Designing a nanobody against a bacterial PadR family regulator

The nanobody covers a patch of helices and an adjoining loop on its target, a bacterial PadR family transcriptional regulator. This surface mixes charged and polar side chains with a few hydrophobic ones.

Target sequence: MNRIRKSSKQTISVLKALLNDYPDWSYGYELSKQAELKSGTLYPILMRLSDRDYLDSKWEESPEAGRPPRHMYRLSTSGLRFAEEQIETSNAAKHAASFSTAGKQA

Starting nanobody: EVQLVESGGGLVQAGGSLRLSCAASGFLFSYANMGWYRQAPGKQRVVVASINYDGKTDYPDSVKGRFTISRDNAKNTVYLQMNSLKPEDTAVYYCAKERLGSKPADHWGQGTQVTVSS

Structure prediction before any mutation:
């Protein structure tokens, strides 16, 4: 906790995309499209989640003939808890900010 | 294990209404996209309604304005309200958990029969 920063908006988007298909596995390109992130941003996020044991990866089991298998991704059990906590924290922060802004007078 | 259980089908006269329900378990319902599909005898299964985790909906023209999909995240349930039913709406209706990237759904219910008599 003390060494871990709150998740960025981009990381939250990736977590939501992973939760969407859970318990099914997702390809990187699907996550990229859903989170609206280019691969140069997406894959460092996936690597950091994997390094913290929040993400499982495997090779595609039955690729189409003539192409190599692709990596597939899914949240681990600890990743599920992390994702729900981060999204809840993000929602609380947005709600507080929205309420504060709405209460102001010009 | 993903489980989807449809209910609410039956026989109805043309012009009538039915409400289908789908009880879901085995996944994080609030974050999932859901859909209703139907399959008439001898035909392919086709989508008739979809709803995203954020509540956005989509319908093919054949049912737009007559069918309404909705969700209740507290009950892990998705609904299909079908109004102004026509004999061509006769089919088995399936609840599905949608996949990213517009891939075919992998998780389906057993289906519920809807029969619309003229």
């Amino acid at each position: 906790m003390n060494r871990i920063r709150k998740s960025s908006k981009q990381t939250i988007s990736v977590l939501k995309a992973l939760l969407n298909d859970y318990p099914d596995w997702s390809y990187g390109y699907e996550l990229s499209k859903q989170a609206e992130l280019k691969s140069g941003t997406l894959y460092p996020i996936l690597m950091r989640l994997s390094d913290r044991d929040y993400l499982d990866s495997k090779w595609e089991e039955s690729p189409e003939a003539g192409r190599p298998p692709r990596h597939m991704y899914r949240l681990s059990t600890s990743g599920l808890r992390f994702a729900e906590e981060q999204i809840e924290t993000s929602n609380a922060a947005k709600h507080a900010a929205s309420f504060s802004t709405a209460g102001k007078q010009a | 294990e993903v489980q989807l259980v449809e209910s609410g089908g039956g026989l109805v006269q043309a012009g009538g209404s039915l409400r289908l329900s789908c009880a879901a378990s085995g996944f994080l319902f609030s974050y999932a996209n859901m859909g209703w599909y139907r399959q008439a005898p001898g035909k392919q299964r086709v989508v008739v309604a979809s709803i995203n985790y954020d509540g956005k909906t989509d319908y093919p023209d054949s049912v737009k304005g007559r069918f309404t999909i909705s969700r209740d995240n507290a009950k892990n349930t998705v609904y299909l309200q079908m109004n102004s039913l026509k004999p061509e709406d006769t089919a088995v209706y399936y609840c599905a958990k949608e996949r990213l990237g517009s891939k075919p759904a992998d998780h389906w219910g057993q289906g519920t029969q809807v029969t619309v008599s003229s």

All structures and binding outcomes here come from computation, not measurement. Residues are numbered sequentially along each chain, not by an antibody scheme.

Initially, the binder's CDR3 loop faces target N20, Q34 and the acidic D21, D24 and E30, while CDR1 reaches target L19, N20 and I87. Each variant is built on the current lead and compared with it, and its mutations are kept only if it becomes the lead.

We begin with G26L in CDR1, where glycine grazes target P23. The variant underperforms in silico. It cannot be placed reliably on the target, so contacts offer no explanation, though the loop may need glycine's flexibility.

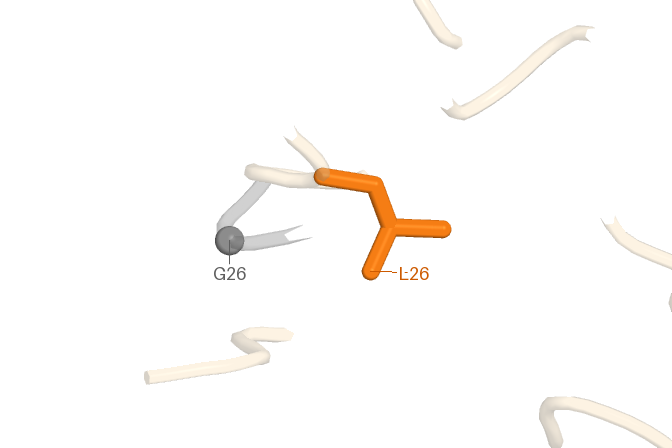
G26L overlaid on the earlier pose, with the old residue gray and the new orange; target residues, blue in close-ups, are too distant to appear. Throughout, dashed lines are the polar contacts of just the one model drawn; some don't hold up in repeat predictions, and the text doesn't count them.

L100I changes a CDR3 leucine that rests against target N20, D21, E30 and Q34, its backbone hydrogen-bonded to D21. The predicted effect is positive, and this becomes the current lead. Isoleucine keeps the same contacts, while binder Y31 loses its backbone bond to target N20. The contacts do not explain the gain; perhaps branching nearer the backbone steadies the loop.

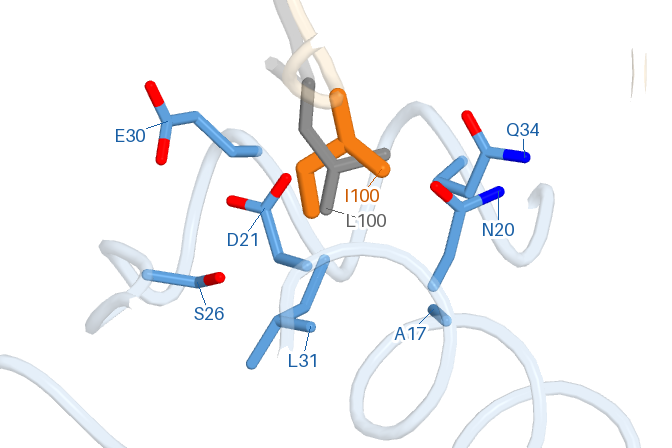
L100I among target N20, D21, E30 and Q34.

I100V shortens that isoleucine, and D106T replaces a CDR3 aspartate near the like-charged target D24. The pair is predicted to impair binding. T106 hydrogen-bonds to D24, but V100 no longer reaches target E30, and binder K97 and R99 lose salt bridges to target D24 and D21, respectively. These losses may outweigh the relief from repulsion.

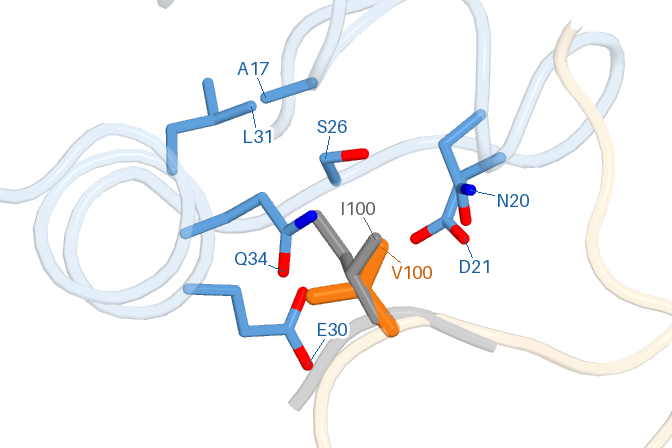
I100V with target N20, D21, E30 and Q34.

I100R puts a long, charged side chain where isoleucine meets target N20, D21, E30 and Q34. This variant is predicted to bind far more weakly. Arginine retains only the Q34 contact and loses the backbone bond to D21. Despite the nearby acids, the site seems to prefer a compact hydrophobic group.

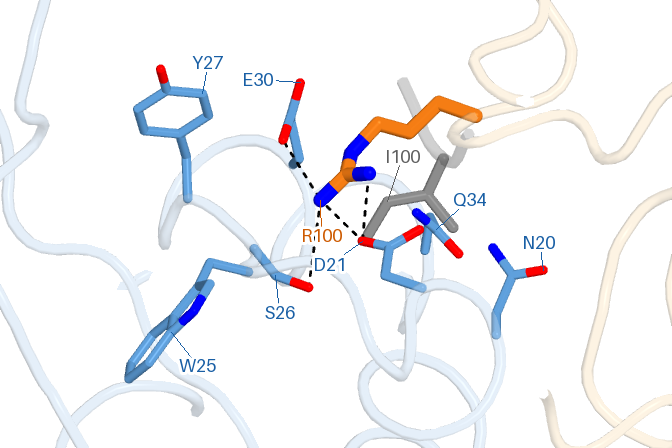
I100R beside target D21, E30 and Q34.

A32H enlarges a CDR1 alanine that brushes target N20, while D106Q removes the charge near target D24. The predicted effect is strongly negative, and no dependable binding geometry emerges. Histidine may crowd the interface, but the two effects cannot be separated.

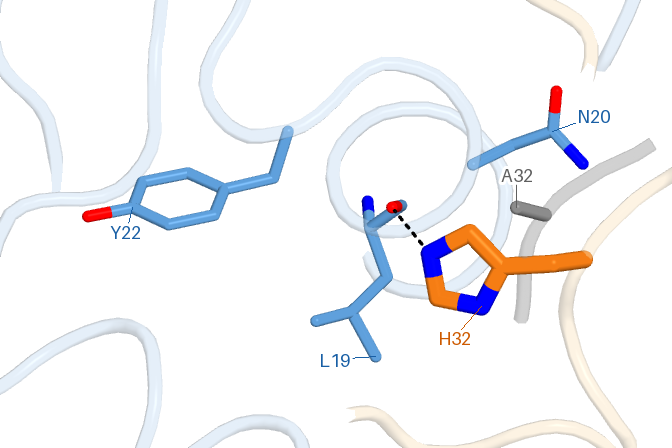
A32H near target L19, N20 and Y22.

L28W alters a CDR1 leucine in slight contact with target L19, L80 and E84, and S102T a CDR3 serine skimming target K33. Together they underperform badly in silico. The binder's placement becomes uncertain, so an oversized tryptophan is only a guess at the cause.

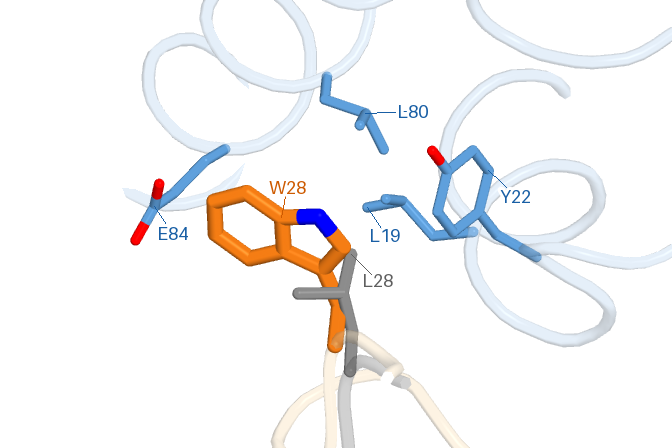
L28W with target L19, Y22, L80 and E84.

Y31F removes the hydroxyl from a tyrosine lying against target L19, E84 and I87, and A32T enlarges its neighbor by target N20. Predicted binding is much weaker, again without a trustworthy pose. Either the missing hydroxyl or the added branch could be responsible.

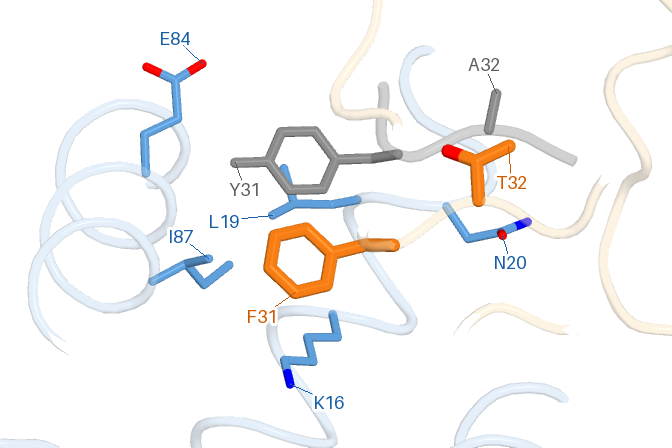
Y31F and A32T facing target L19, N20, E84 and I87.

In CDR3, E98N is paired with R99Y. The glutamate only brushes target D21, whereas the arginine forms salt bridges with target D21 and D24 and hydrogen-bonds to the backbone of W25. The combination is predicted to impair binding severely. Y99 still lies against both aspartates but makes none of those bonds, and binder I100 loses hold of target D21 and E30, suggesting a disturbance that spreads along the loop.

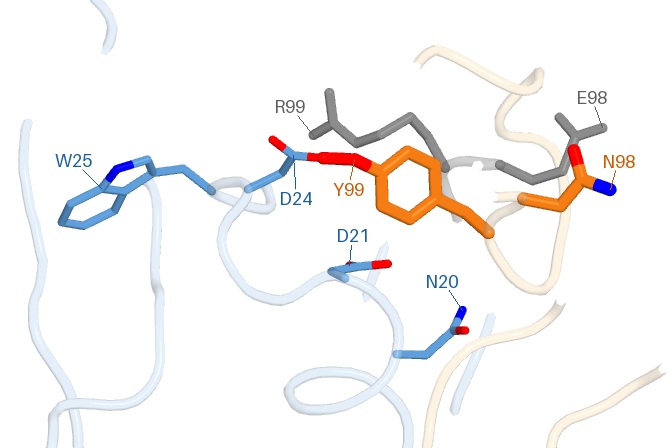
E98N and R99Y with target N20, D21, D24 and W25.

Y31F, at the target's L19 and I87 patch, now comes with R99K, at the arginine bridging target D21 and D24. This variant underperforms in silico. F31 keeps L19 and I87 but loses E84, K99 makes only glancing contacts, and binder K97 loses its salt bridge. Charge alone apparently cannot replace arginine's broad hydrogen-bonding group, although Y31F may share the blame.

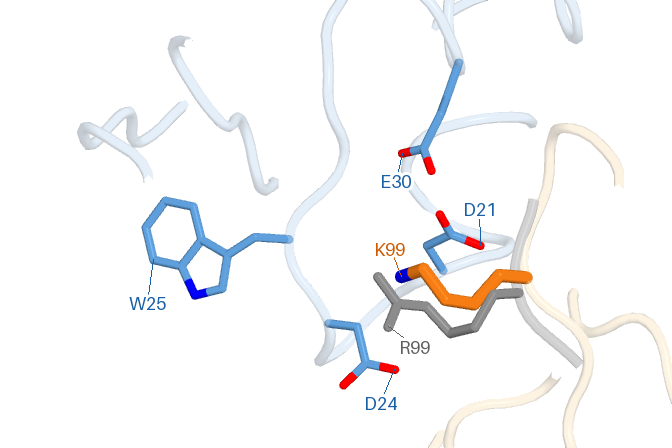
R99K near target D21, D24, W25 and E30.

N33Q lengthens a CDR1 asparagine hydrogen-bonded to target N20, and D106I replaces the aspartate beside target D24. The variant is predicted to bind more tightly, and both mutations enter the current lead. I106 rests against D24, the backbones of binder Q33 and E98 bond to N20, and binder R99 shifts from target D24 to a salt bridge with E30. Removing repulsion plausibly helps, but neither mutation is tested alone, and the other pairs that removed this charge fared worse.

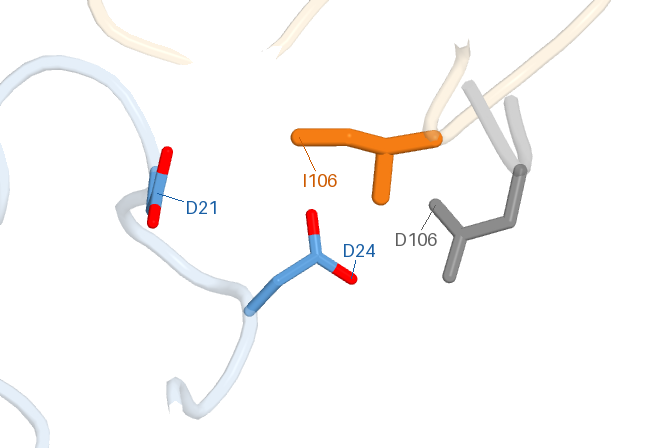
D106I by target D21 and D24, with the earlier binder overlaid on the new pose.

R99Y alone now replaces an arginine that pairs with target D21 and E30 and leans on Q34. The predicted effect is large and negative. Tyrosine settles against target D21 and D24, hydrogen-bonding to the latter, while binder K97 loses its bond to the D21 backbone and E98 its bond to target N20. The new contact probably cannot repay these losses and the missing salt bridges.

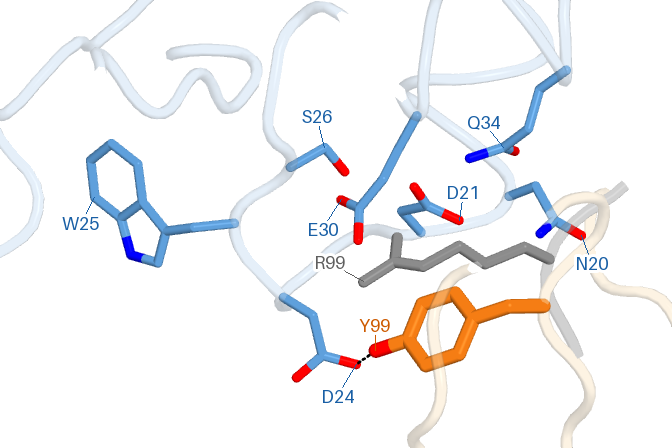
R99Y among target D21, D24, E30 and Q34.

A32Y introduces a ring where alanine lightly meets target N20. It underperforms by a wide margin in silico, leaving the pose unresolved. Every larger residue tried here accompanies the same result, and this single mutation suggests there is little room.

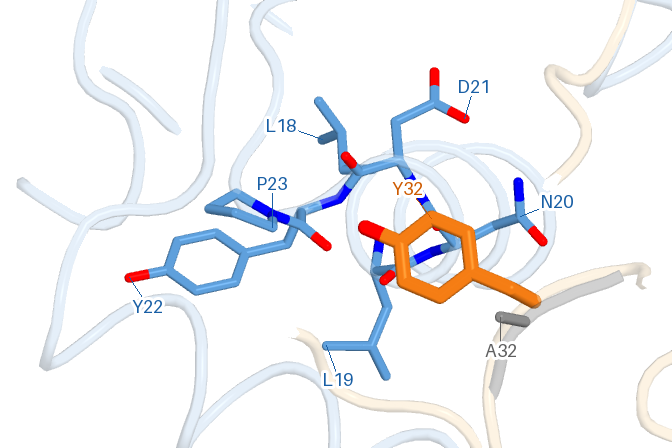
A32Y overlaid on the earlier pose, near target L19, N20 and Y22.

S30R changes a CDR1 serine with no lasting target contact. Predicted binding is essentially unchanged, so serine stays. Arginine also finds no stable partner, and binder Y53 takes over from Y31 against target I87, perhaps an even trade.

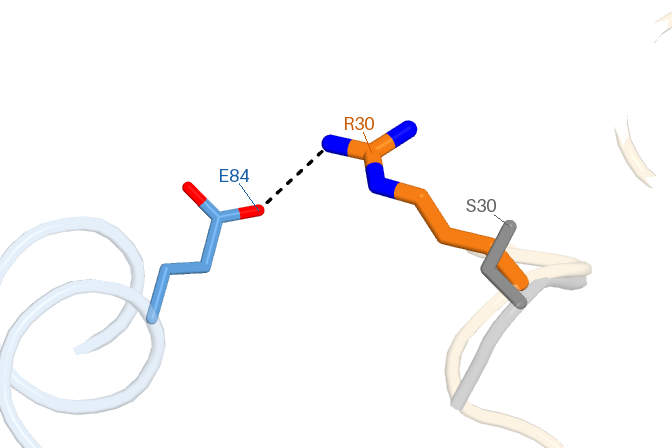
S30R and target E84.

Q33S shortens the residue whose backbone bonds to target N20. Alongside it, I100N replaces an isoleucine that now contacts target N20 and Q34, with a backbone bond to Q34. The variant is predicted to bind much more weakly. Both new side chains form hydrogen bonds, N100 with target N20, D21 and Q34, yet binder E98 loses its bond to N20 and R99 its salt bridge to D21. Polar groups must shed water to bind, so the added bonds may bring little net gain.

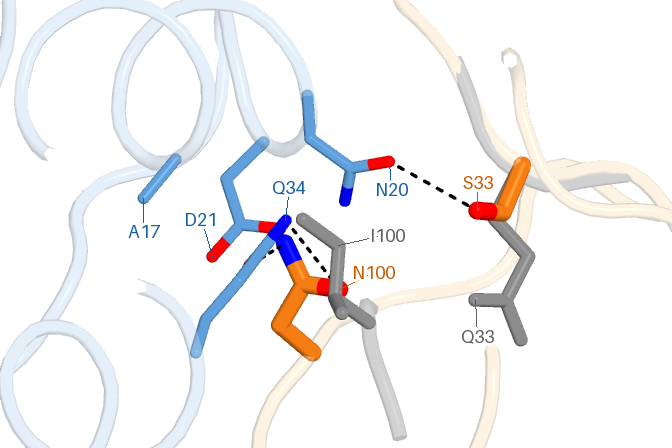
I100N and Q33S by target N20, D21 and Q34, with the earlier binder overlaid on the new pose.

R99Y, at the arginine paired with target D21 and E30, is next combined with P104I, at a CDR3 proline that makes no sustained target contact. The pair is predicted to improve binding and becomes the current lead. Y99 now lies along target D21, E30 and Q34 and hydrogen-bonds to E30, while binder K97 and E98 keep their bonds. I104 remains off the target. Since R99Y alone did poorly in the same background, P104I makes the difference, perhaps by letting the loop seat the ring differently.

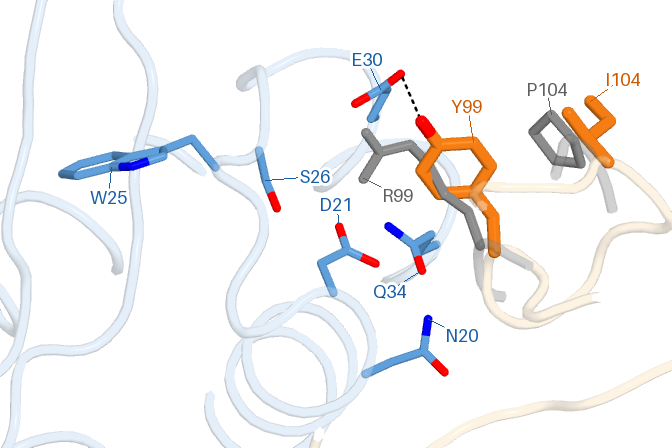
R99Y and P104I with target D21, E30 and Q34.

Y53D replaces a CDR2 tyrosine that rests on and hydrogen-bonds to target K16. K97A truncates a CDR3 lysine that bonds to the target backbone at N20, D21 and Y22 and pairs with D24. The predicted effect is sharply negative, with no reliable pose. Alanine cannot supply the lysine's polar network, a likely cause, though losing the ring may matter too.

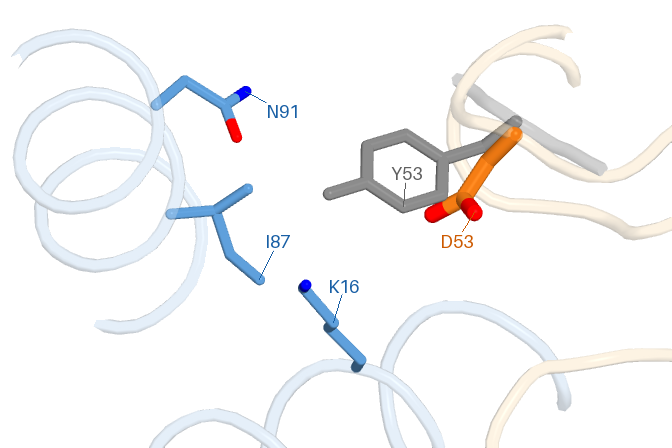
Y53D overlaid on the earlier pose, near target K16, I87 and N91.

K56G removes a CDR2 side chain that does not consistently reach the target. The predicted effect is neutral, and lysine is retained. Glycine likewise stays clear, consistent with a position outside the interface.

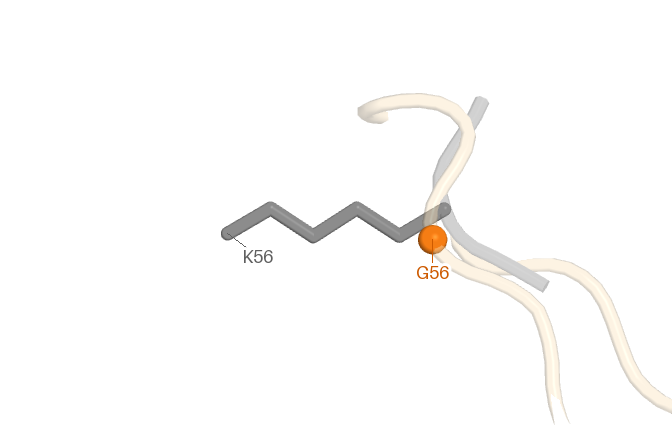
K56G, with no target residue near enough to draw.

The best design carries N33Q, R99Y, L100I, P104I and D106I. It far outperforms the starting nanobody in silico, and its interface is modelled with confidence.

Final nanobody: EVQLVESGGGLVQAGGSLRLSCAASGFLFSYAQMGWYRQAPGKQRVVVASINYDGKTDYPDSVKGRFTISRDNAKNTVYLQMNSLKPEDTAVYYCAKEYIGSKIAIHWGQGTQVTVSS

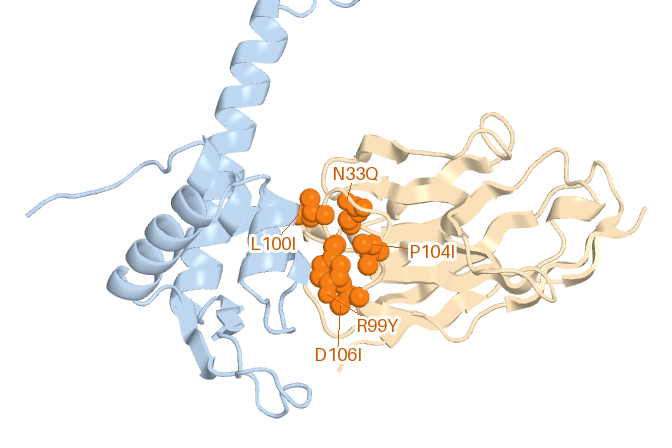
The final complex, with the target pale blue, the binder pale orange and the mutated side chains as orange spheres.

The predictions favor a binder that grips the target's N20 to D24 stretch with polar contacts. A lysine at binder position 97 addresses the target backbone and D24, H107 also bonds to D24, and the backbones of binder residues 33 and 98 meet N20. Beside these, position 100 does best with isoleucine, and position 99 with arginine or, when accompanied by I104, tyrosine. Aromatic binder residues cover the flank, Y31 on target L19, E84 and I87 and Y53 on target K16. Uncharged I106 is favored in combination with Q33.

The predictions argue against enlarging binder A32, placing polar or charged residues at 100, substituting leucine for G26, or removing Y53 and K97 together. Positive charge is no automatic advantage on this acidic patch: what seems to count is whether the loop can place a side chain without disrupting its neighbors' bonds.